The target was a plasmid pRiA4b ORF-3 family protein from Leuconostoc.

Target sequence: MAEHTIYEIEAQLNDFKPTIRRRFIINGERSLAYLGYTLMAMFEMSGSHLFEFNDTVTILKDYSKKITFAIPTPNDSGPLASEIYNVFTNKIKTSLRDKDDTLNFVYDYGDAWEISLTVVNVEKKDISLQKIPFVSNGDGFGIIENIGGTHGLEDYAQAMKAGKGEAFDMYHNWLGDNLPDMDHFDLDELNSYLKNEVGFLKQQYENANWA

Starting antibody Fv, numbered sequentially along its heavy (H:) and light (L:) chains: VH: QVQLVQSGAEVKKPGASVKVSCKASGYTSDFKFISWVRQAPGQGLEWMGVISPLDWAVYAQKLQGRVTMTTDTSTSTAYMELRSLRSDDTAVYYCARLKGDSFDVWGQGTTVTVSS VL: DIQMTQSPSSLSASVGDRVTITCRASEDVSNLLSWYQQKPGKAPKLLIYAASKLQTGVPSRFSGSGSGTDFTLTISSLQPEDFATYYCQQISSEITFGQGTKLEIK

Predicted starting complex, target first:
Amino acid sequence: MAEHTIYEIEAQLNDFKPTIRRRFIINGERSLAYLGYTLMAMFEMSGSHLFEFNDTVTILKDYSKKITFAIPTPNDSGPLASEIYNVFTNKIKTSLRDKDDTLNFVYDYGDAWEISLTVVNVEKKDISLQKIPFVSNGDGFGIIENIGGTHGLEDYAQAMKAGKGEAFDMYHNWLGDNLPDMDHFDLDELNSYLKNEVGFLKQQYENANWA
Amino acid sequence: QVQLVQSGAEVKKPGASVKVSCKASGYTSDFKFISWVRQAPGQGLEWMGVISPLDWAVYAQKLQGRVTMTTDTSTSTAYMELRSLRSDDTAVYYCARLKGDSFDVWGQGTTVTVSS
Amino acid sequence: DIQMTQSPSSLSASVGDRVTITCRASEDVSNLLSWYQQKPGKAPKLLIYAASKLQTGVPSRFSGSGSGTDFTLTISSLQPEDFATYYCQQISSEITFGQGTKLEIK
């Protein structure tokens, strides 16, 4: 085993209650795209949509800069284009440098799933990279693709609590018999598949033509 | 364990340009913002600007238009170019890492002499 | 620009003395103030950040205090290696340094 710089990160889905969250560790030398794949795996995102990271950096009282890390597209032009950076080539440590640093993740520009990231700790550890990323705790299930963002997810959660009615029947007809349990979270289950799912998502995004 | 190593001394004529390099070395995730600070002989410290690891910069107002700061992240090197040199640009030029709100690591300094 | 005014501009003292250097900002800078030591021919060295926090490796005889506009660097018992020029620096806006305080052997 070798010494690596390990980030401990708290991730929370924005605008949804009860809170869906994950606490995990990841190697800071990985790309921001790799962080994205890890978040998708942890929050039940299928990897069928574009994603980005957003940061606001304040150096001086009079100067703040909004920075976006996204999948490059041929149509990146206009005044803000010079502030859009390649998510595949920029590393986690470029944006998340110290404890308490934050970063925002957006998945699916239509449904606009937003996850807030906060660095809990940064330390050098003698650890096997085969064991990373690794989730230490969390709450809640994750998202449901194409349900209409957190507003739709709230409607779904209410329908499942009722267990009957027009909304319940609509979701049952759409999603079939395997209706997600919004309270489901199994740490050992997640960690058993996390690294393989991140690897699959990596192949999906990095071999795709996003033009 | 971060060190900032700067390029060597320069002698220039008025109207010329100078480009000073600042290379970060050591294992660290701490290559962040690099600031440039100069000190004329017998004078205090003057902030010149700051460059991000993403190659965007904020310059001191009085140097705006004469200074360009860039980075090369593949070599962990920051650059400062000062154009249209005058004799009052004679100074020691320092690079320094901005960590949080202070300069915690400084380069050794680069003497630039502007004389006819 | 926020102007930083140090007092005194120069100071003579003996080894073992308690030394106090002040820095005044023209506007409120909260605790966004740092102190540096510079010896001739050398780069500045960070002593104090966030007005009062001691940088790693700096001797405990150095301390900083203040907030807002009035700040103080104190050396509780002066040592031979402390003869240098001291600068305050703010980052509440465009970075500015004080004009410096030269500490000399009496």

All structures and binding effects described here were computed, and none was measured.

## Step 1: H:32, H:50 and H:54

With H:K32N + H:V50F + H:L54Y, predicted binding came out weaker than for the starting design, the first baseline. H:Lys32 had formed a salt bridge with target Asp98, H:Val50 had packed against target Ile59, and H:Leu54 against target Ile67, Phe69, Tyr85 and Thr94. The variant could not be placed reliably, so its contacts were unknown. Lost charge pairing or crowding by the two rings may have contributed.

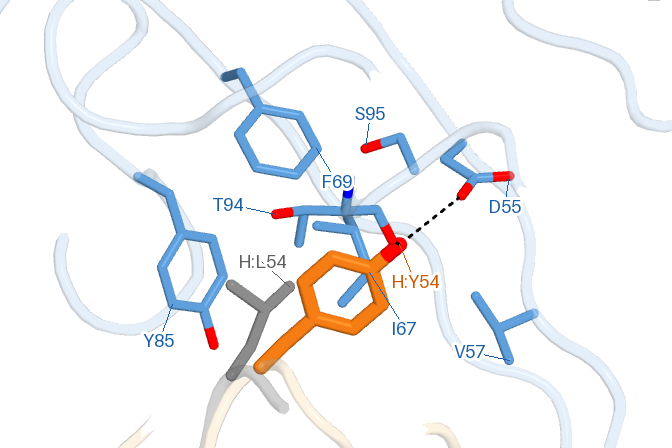
H:L54Y near Ile67, Phe69, Tyr85 and Thr94, with the old side chain gray, the new one orange and target residues blue. Throughout, dashed lines are the polar contacts of just the one model drawn; the discussion ignores those that don't recur across predictions.

## Step 2: H:32, H:50 and L:93

H:K32Q + H:V50K + L:S93L left the antibody a weaker predicted binder, with no dependable binding geometry. Glutamine could not reproduce the salt bridge from H:32 to target Asp98, while lysine at H:50 brought a charge to a position facing hydrophobic target Ile59. Both were plausible costs. L:Ser93 had only grazed target Leu60 and Asp62.

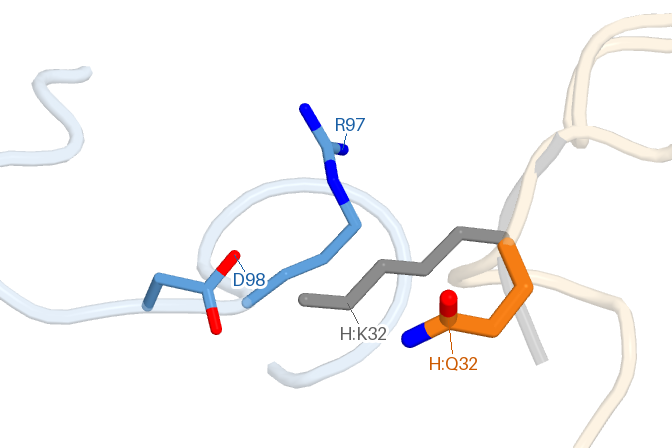
H:K32Q overlaid on the baseline complex, beside target Arg97 and Asp98.

## Step 3: H:50, H:56 and H:99

The net result of H:V50A + H:W56E + H:K99N was poorer predicted binding. H:Trp56 had covered target Val57, Ile59, Tyr63, Lys65 and Ile67, a largely nonpolar surface ill suited to glutamate. Alanine at H:50 also offered less bulk, whereas H:Lys99 had scarcely reached target Asp98. Lost packing seemed likely, although the variant's position was uncertain.

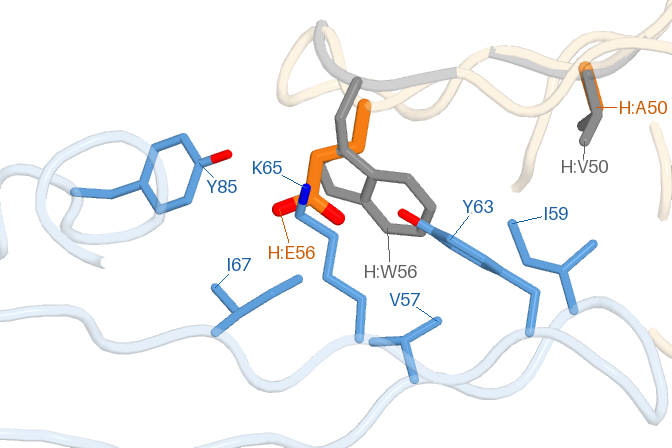
H:W56E + H:V50A overlaid on the baseline complex, near target Val57, Ile59, Tyr63, Lys65 and Ile67.

## Step 4: H:33, H:54 and L:95

When H:F33W + H:L54N + L:I95F were introduced, predicted affinity fell, and no trustworthy arrangement emerged. H:Phe33 had rested on target Val57 and Ile59, and L:Ile95 on target Leu60. Larger rings may have fitted poorly there, and polar asparagine may have been a poor replacement for leucine against target Ile67 and Phe69.

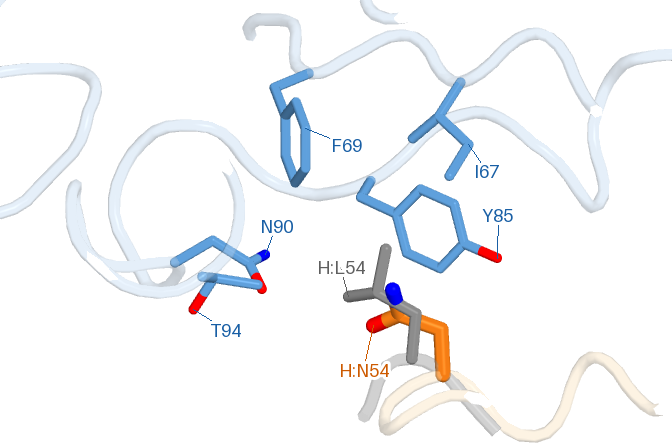
H:L54N overlaid on the baseline complex, near target Ile67, Phe69, Tyr85 and Thr94.

## Step 5: H:54, H:56 and L:91

Relative to the baseline, H:L54V + H:W56Y + L:I91S made the predicted interaction stronger, and the variant became the new baseline. H:Val54 retained target Ile67, Phe69 and Tyr85, gave up Thr94, and added a hydrogen bond from its backbone to Tyr85. H:Tyr56 kept most of the tryptophan's contacts, exchanging target Ile67 for Ser64.

L:Ser91 largely withdrew from target Leu60, against which H:Leu98 now packed, and L:Ser92 lost its backbone hydrogen bond with target Lys61. The smaller side chains may have let the heavy chain settle better, but no single substitution could be credited.

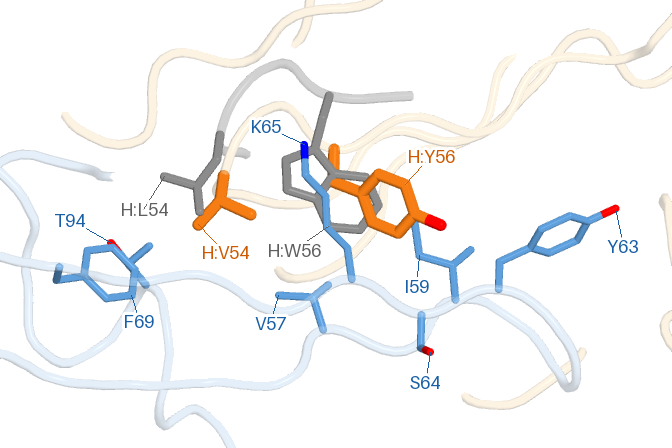
H:W56Y + H:L54V among target Val57, Ile59, Tyr63, Ser64, Lys65 and Phe69.

## Step 6: H:27, H:29 and L:91

With H:Y27V + H:S29N + L:S91D, predicted binding came out far weaker than for the baseline, and the complex was poorly defined. H:Tyr27 had lain against target Lys124, which valine might not reach. H:Ser29 had been peripheral, near target Arg97, while aspartate at L:91 may have placed a charge too near target Leu60.

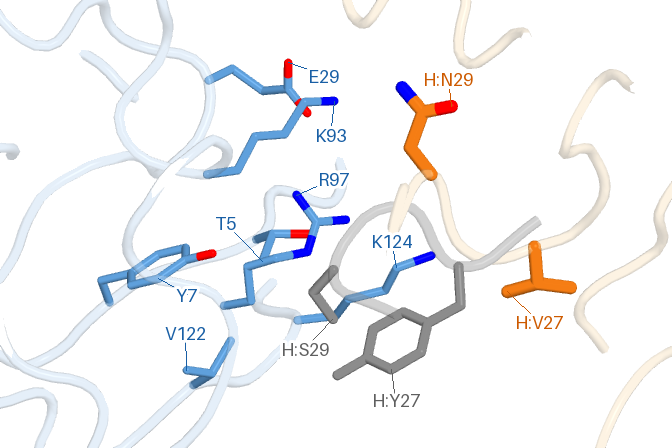
H:S29N + H:Y27V overlaid on the baseline complex, near target Tyr7, Arg97, Val122 and Lys124.

## Step 7: H:50, H:56 and H:58

H:V50M + H:Y56W + H:V58M left the antibody a much weaker predicted binder, without a reliable placement. H:Val50 and H:Val58 had contacted target Ile59 and Tyr63, both also covered by H:Tyr56. All three replacements preserved nonpolar character but added bulk, suggesting that fit mattered here as well as hydrophobicity.

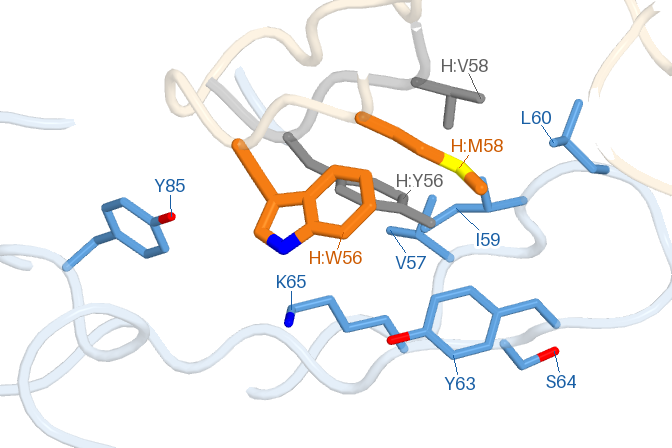
H:Y56W + H:V58M near target Val57, Ile59, Tyr63, Ser64 and Lys65.

## Step 8: H:29, H:98 and L:92

The net result of H:S29P + H:L98I + L:S92R was much poorer predicted binding. H:Leu98 had packed against target Leu60, while the two serines had made only glancing contacts. The variant's geometry remained unresolved. Proline may have constrained the first heavy-chain loop unfavorably, isoleucine changed the branching at H:98, and arginine risked repulsion from target Lys61.

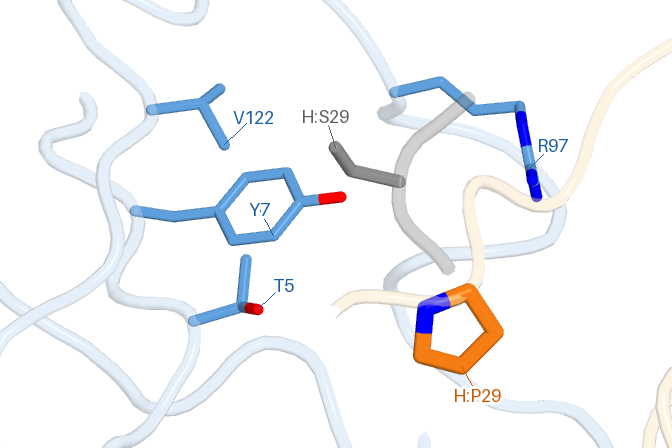
H:S29P overlaid on the baseline complex, near target Thr5, Tyr7, Arg97 and Val122.

## Step 9: H:29, H:98 and L:95

When H:S29R + H:L98I + L:I95V were introduced, predicted affinity fell sharply, again with no credible placement. H:Leu98 and L:Ile95 had both leaned on target Leu60, so reshaping one and shortening the other may have loosened that packing. Arginine at H:29 also added positive charge near target Arg97. H:L98I had now featured in two large losses, but never alone.

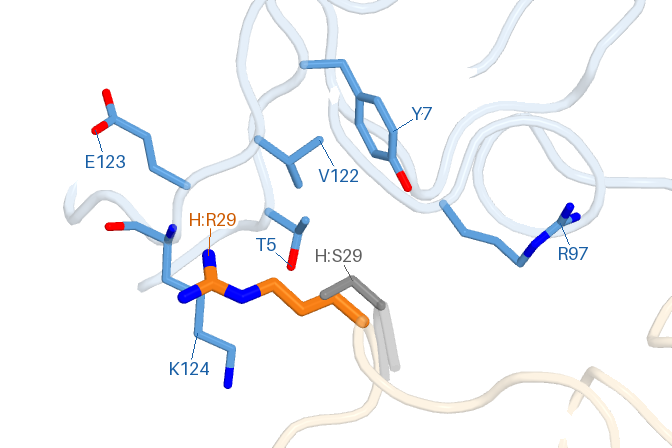
H:S29R near target Tyr7, Arg97, Val122 and Lys124.

## Step 10: H:29, H:98 and L:92

Relative to the baseline, H:S29N + H:L98F + L:S92R made the predicted interaction weaker. H:Asn29 remained marginal, like the serine, and H:Phe98 extended the packing from target Leu60 to Ile59. L:Arg92 pressed against target Lys61, which serine had only brushed. Repulsion between these positive charges may have outweighed the added contact.

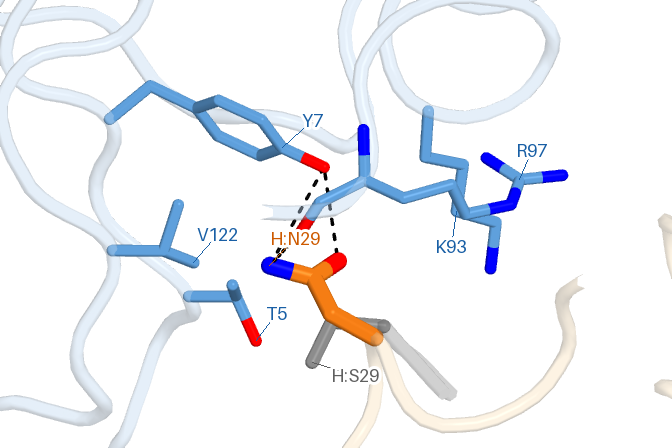
H:S29N near target Thr5, Lys93 and Arg97.

## Step 11: H:28, H:53 and H:99

With H:T28D + H:P53N + H:K99H, predicted binding came out stronger, and all three were carried into the baseline. H:Thr28 had hardly engaged the target, but aspartate formed a salt bridge with target Lys124. H:Asn53 replaced proline's packing on target Thr94 with a hydrogen bond to that residue's backbone. H:His99 lightly touched target Asp98, where lysine had held no stable contact.

H:Asp30 also gained a salt bridge with target Lys93, though it approached like-charged target Glu29, and H:Leu98 left target Leu60. The new polar pairings probably outweighed these costs.

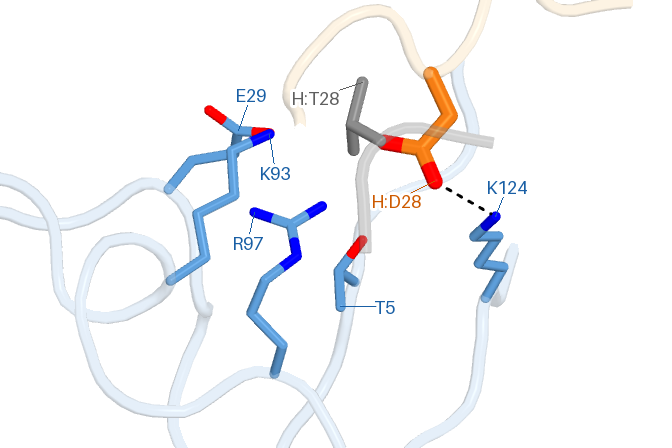
H:T28D near target Glu29, Lys93, Arg97 and Lys124.

## Step 12: H:31, L:92 and L:94

H:F31P + L:S92L + L:E94T left the antibody a stronger predicted binder, and the baseline advanced. Unlike serine, L:Leu92 packed against target Lys61, and the backbone hydrogen bond between these positions returned. Leucine could plausibly lie along the lysine's hydrocarbon stem without the repulsion that arginine brought. H:Pro31 and L:Thr94, like their predecessors, only skimmed target Arg97 and Leu60, respectively, so contacts did not reveal their contribution.

In this model, H:Asp30 no longer met target Lys93 or Glu29, and H:Asp28 paired with target Arg97. H:His99 hydrogen-bonded to target Asp98, and H:Tyr56 to the backbone of target Ser64.

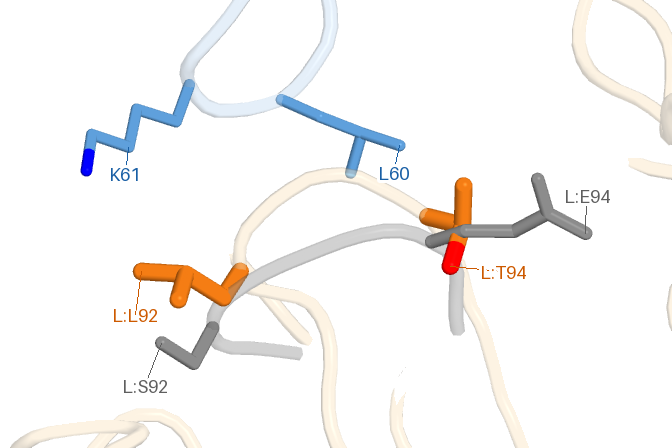
L:S92L + L:E94T beside target Leu60 and Lys61.

## Step 13: H:54, H:56 and L:94

The net result of H:V54L + H:Y56W + L:T94E, three returns to starting residues, was poorer predicted binding. H:Leu54 added contacts with target Phe69 and Thr94 but lost the hydrogen bond to Tyr85. H:Trp56 covered the same residues as tyrosine without bonding to target Ser64, and L:Glu94 lost the faint contact with target Leu60. Broader packing apparently did not compensate for the missing hydrogen bonds.

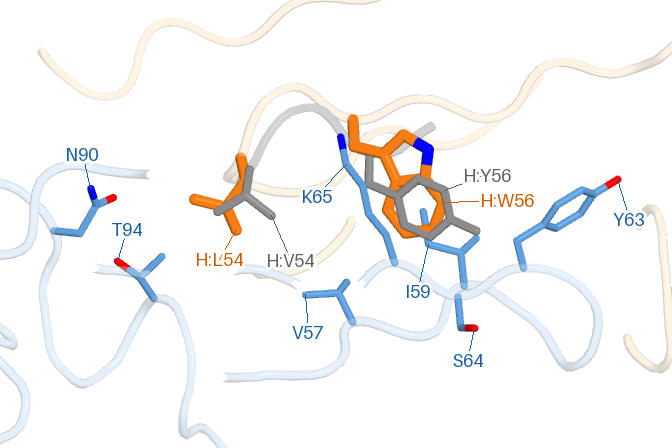
H:Y56W + H:V54L near target Val57, Ile59, Tyr63, Ser64, Lys65 and Thr94.

## Step 14: H:33, H:50 and H:52

When H:F33Y + H:V50E + H:S52R were introduced, predicted affinity fell steeply, and the antibody could not be positioned with confidence. H:Phe33 and H:Val50 had both packed against target Ile59, with H:Ser52 at the edge of Val57. A hydroxyl and two charges were probably costly to bury against these nonpolar strand residues.

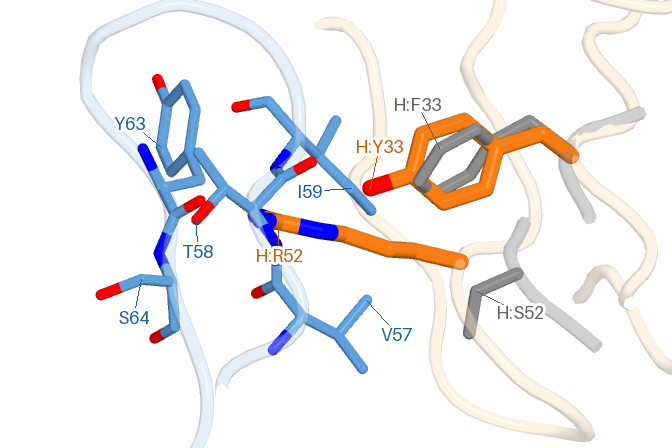
H:F33Y + H:S52R overlaid on the baseline complex, near target Val57, Thr58 and Ile59.

## Step 15: H:28, H:55 and H:56

Relative to the baseline, H:D28Y + H:D55G + H:Y56L made the predicted interaction far weaker. H:Tyr28 gave up the salt bridge with target Arg97 and merely grazed Thr5, while H:Gly55 lost a slight contact with target Tyr85. H:Leu56 kept target Val57, Ile59 and Lys65 but lost Tyr63 and Ser64, including the hydrogen bond. H:His99 also stopped bonding to target Asp98. Together, these losses plausibly explained the decline.

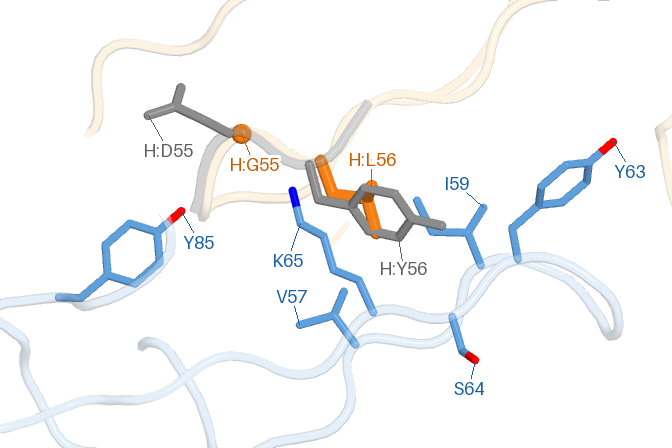
H:Y56L + H:D55G near target Val57, Ile59, Tyr63, Ser64, Lys65 and Tyr85.

## Step 16: H:53, H:56 and H:99

With H:N53A + H:Y56T + H:H99K, predicted binding came out far weaker than for the baseline. H:Ala53 still touched target Thr94, but the hydrogen bonds from all three positions disappeared, and H:Thr56 reached only target Ile59 and Lys65.

The antibody shifted, losing the salt bridge from H:Asp28 to target Arg97 and a hydrogen bond from H:Lys32 to the backbone of target Ser95. New salt bridges from H:Asp30 to target Lys93 and H:Lys32 to target Asp101, and a backbone hydrogen bond from H:Pro31 to target Arg97, apparently could not compensate.

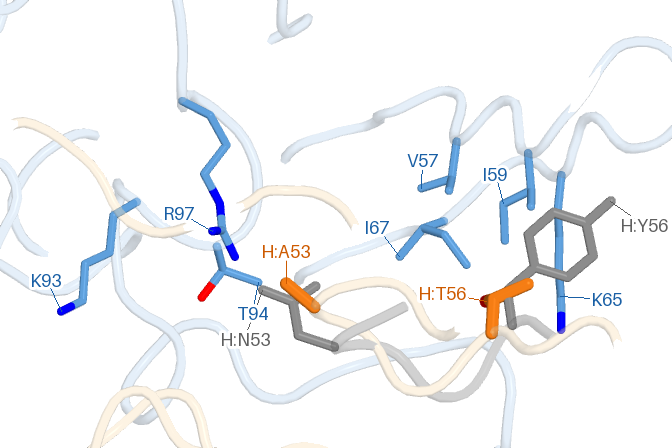
H:Y56T + H:N53A near target Val57, Ile59, Lys65, Thr94 and Arg97.

## The final design

The best design was that of step 12, carrying H:T28D + H:F31P + H:P53N + H:L54V + H:W56Y + H:K99H + L:I91S + L:S92L + L:E94T. It was predicted to bind far better than the starting antibody, although its interface was modelled with only moderate confidence.

Final sequence: VH: QVQLVQSGAEVKKPGASVKVSCKASGYDSDPKFISWVRQAPGQGLEWMGVISNVDYAVYAQKLQGRVTMTTDTSTSTAYMELRSLRSDDTAVYYCARLHGDSFDVWGQGTTVTVSS VL: DIQMTQSPSSLSASVGDRVTITCRASEDVSNLLSWYQQKPGKAPKLLIYAASKLQTGVPSRFSGSGSGTDFTLTISSLQPEDFATYYCQQSLSTITFGQGTKLEIK

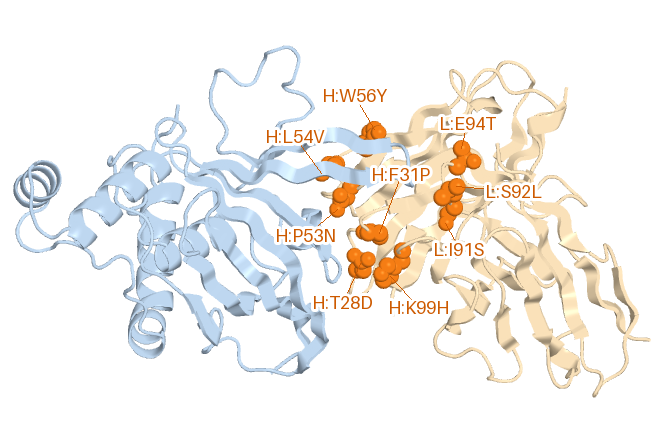
The whole final complex, with the target pale blue, the binder pale orange and the substituted side chains as orange spheres.

## What the predictions favored

On the target's strands, the predictions favored closely fitting, largely nonpolar side chains: H:Phe33, H:Val50 and H:Val58 around Val57, Ile59 and Tyr63, and H:Val54 against Ile67 and Tyr85. Tyrosine suited H:56, apparently by combining broad coverage with a hydrogen bond to the Ser64 backbone. At the adjacent target loop, aliphatic L:Ile95 and L:Leu92 met Leu60 and Lys61.

Around target residues 94 to 98, polar partners were favored: H:Asn53 for the Thr94 backbone, H:Lys32 for the Ser95 backbone, acidic H:Asp28 and the H:Asp30 backbone for Arg97, and H:His99 for Asp98. H:Tyr27 added packing against target Lys124.

The predictions argued against charge or added bulk at H:50 and its neighbors on the target's Val57 and Ile59 patch, nonaromatic residues at H:56, arginine beside target Lys61, and trading hydrogen bonds for extra packing. Because every step combined three substitutions, these preferences remained inferences from groups of changes.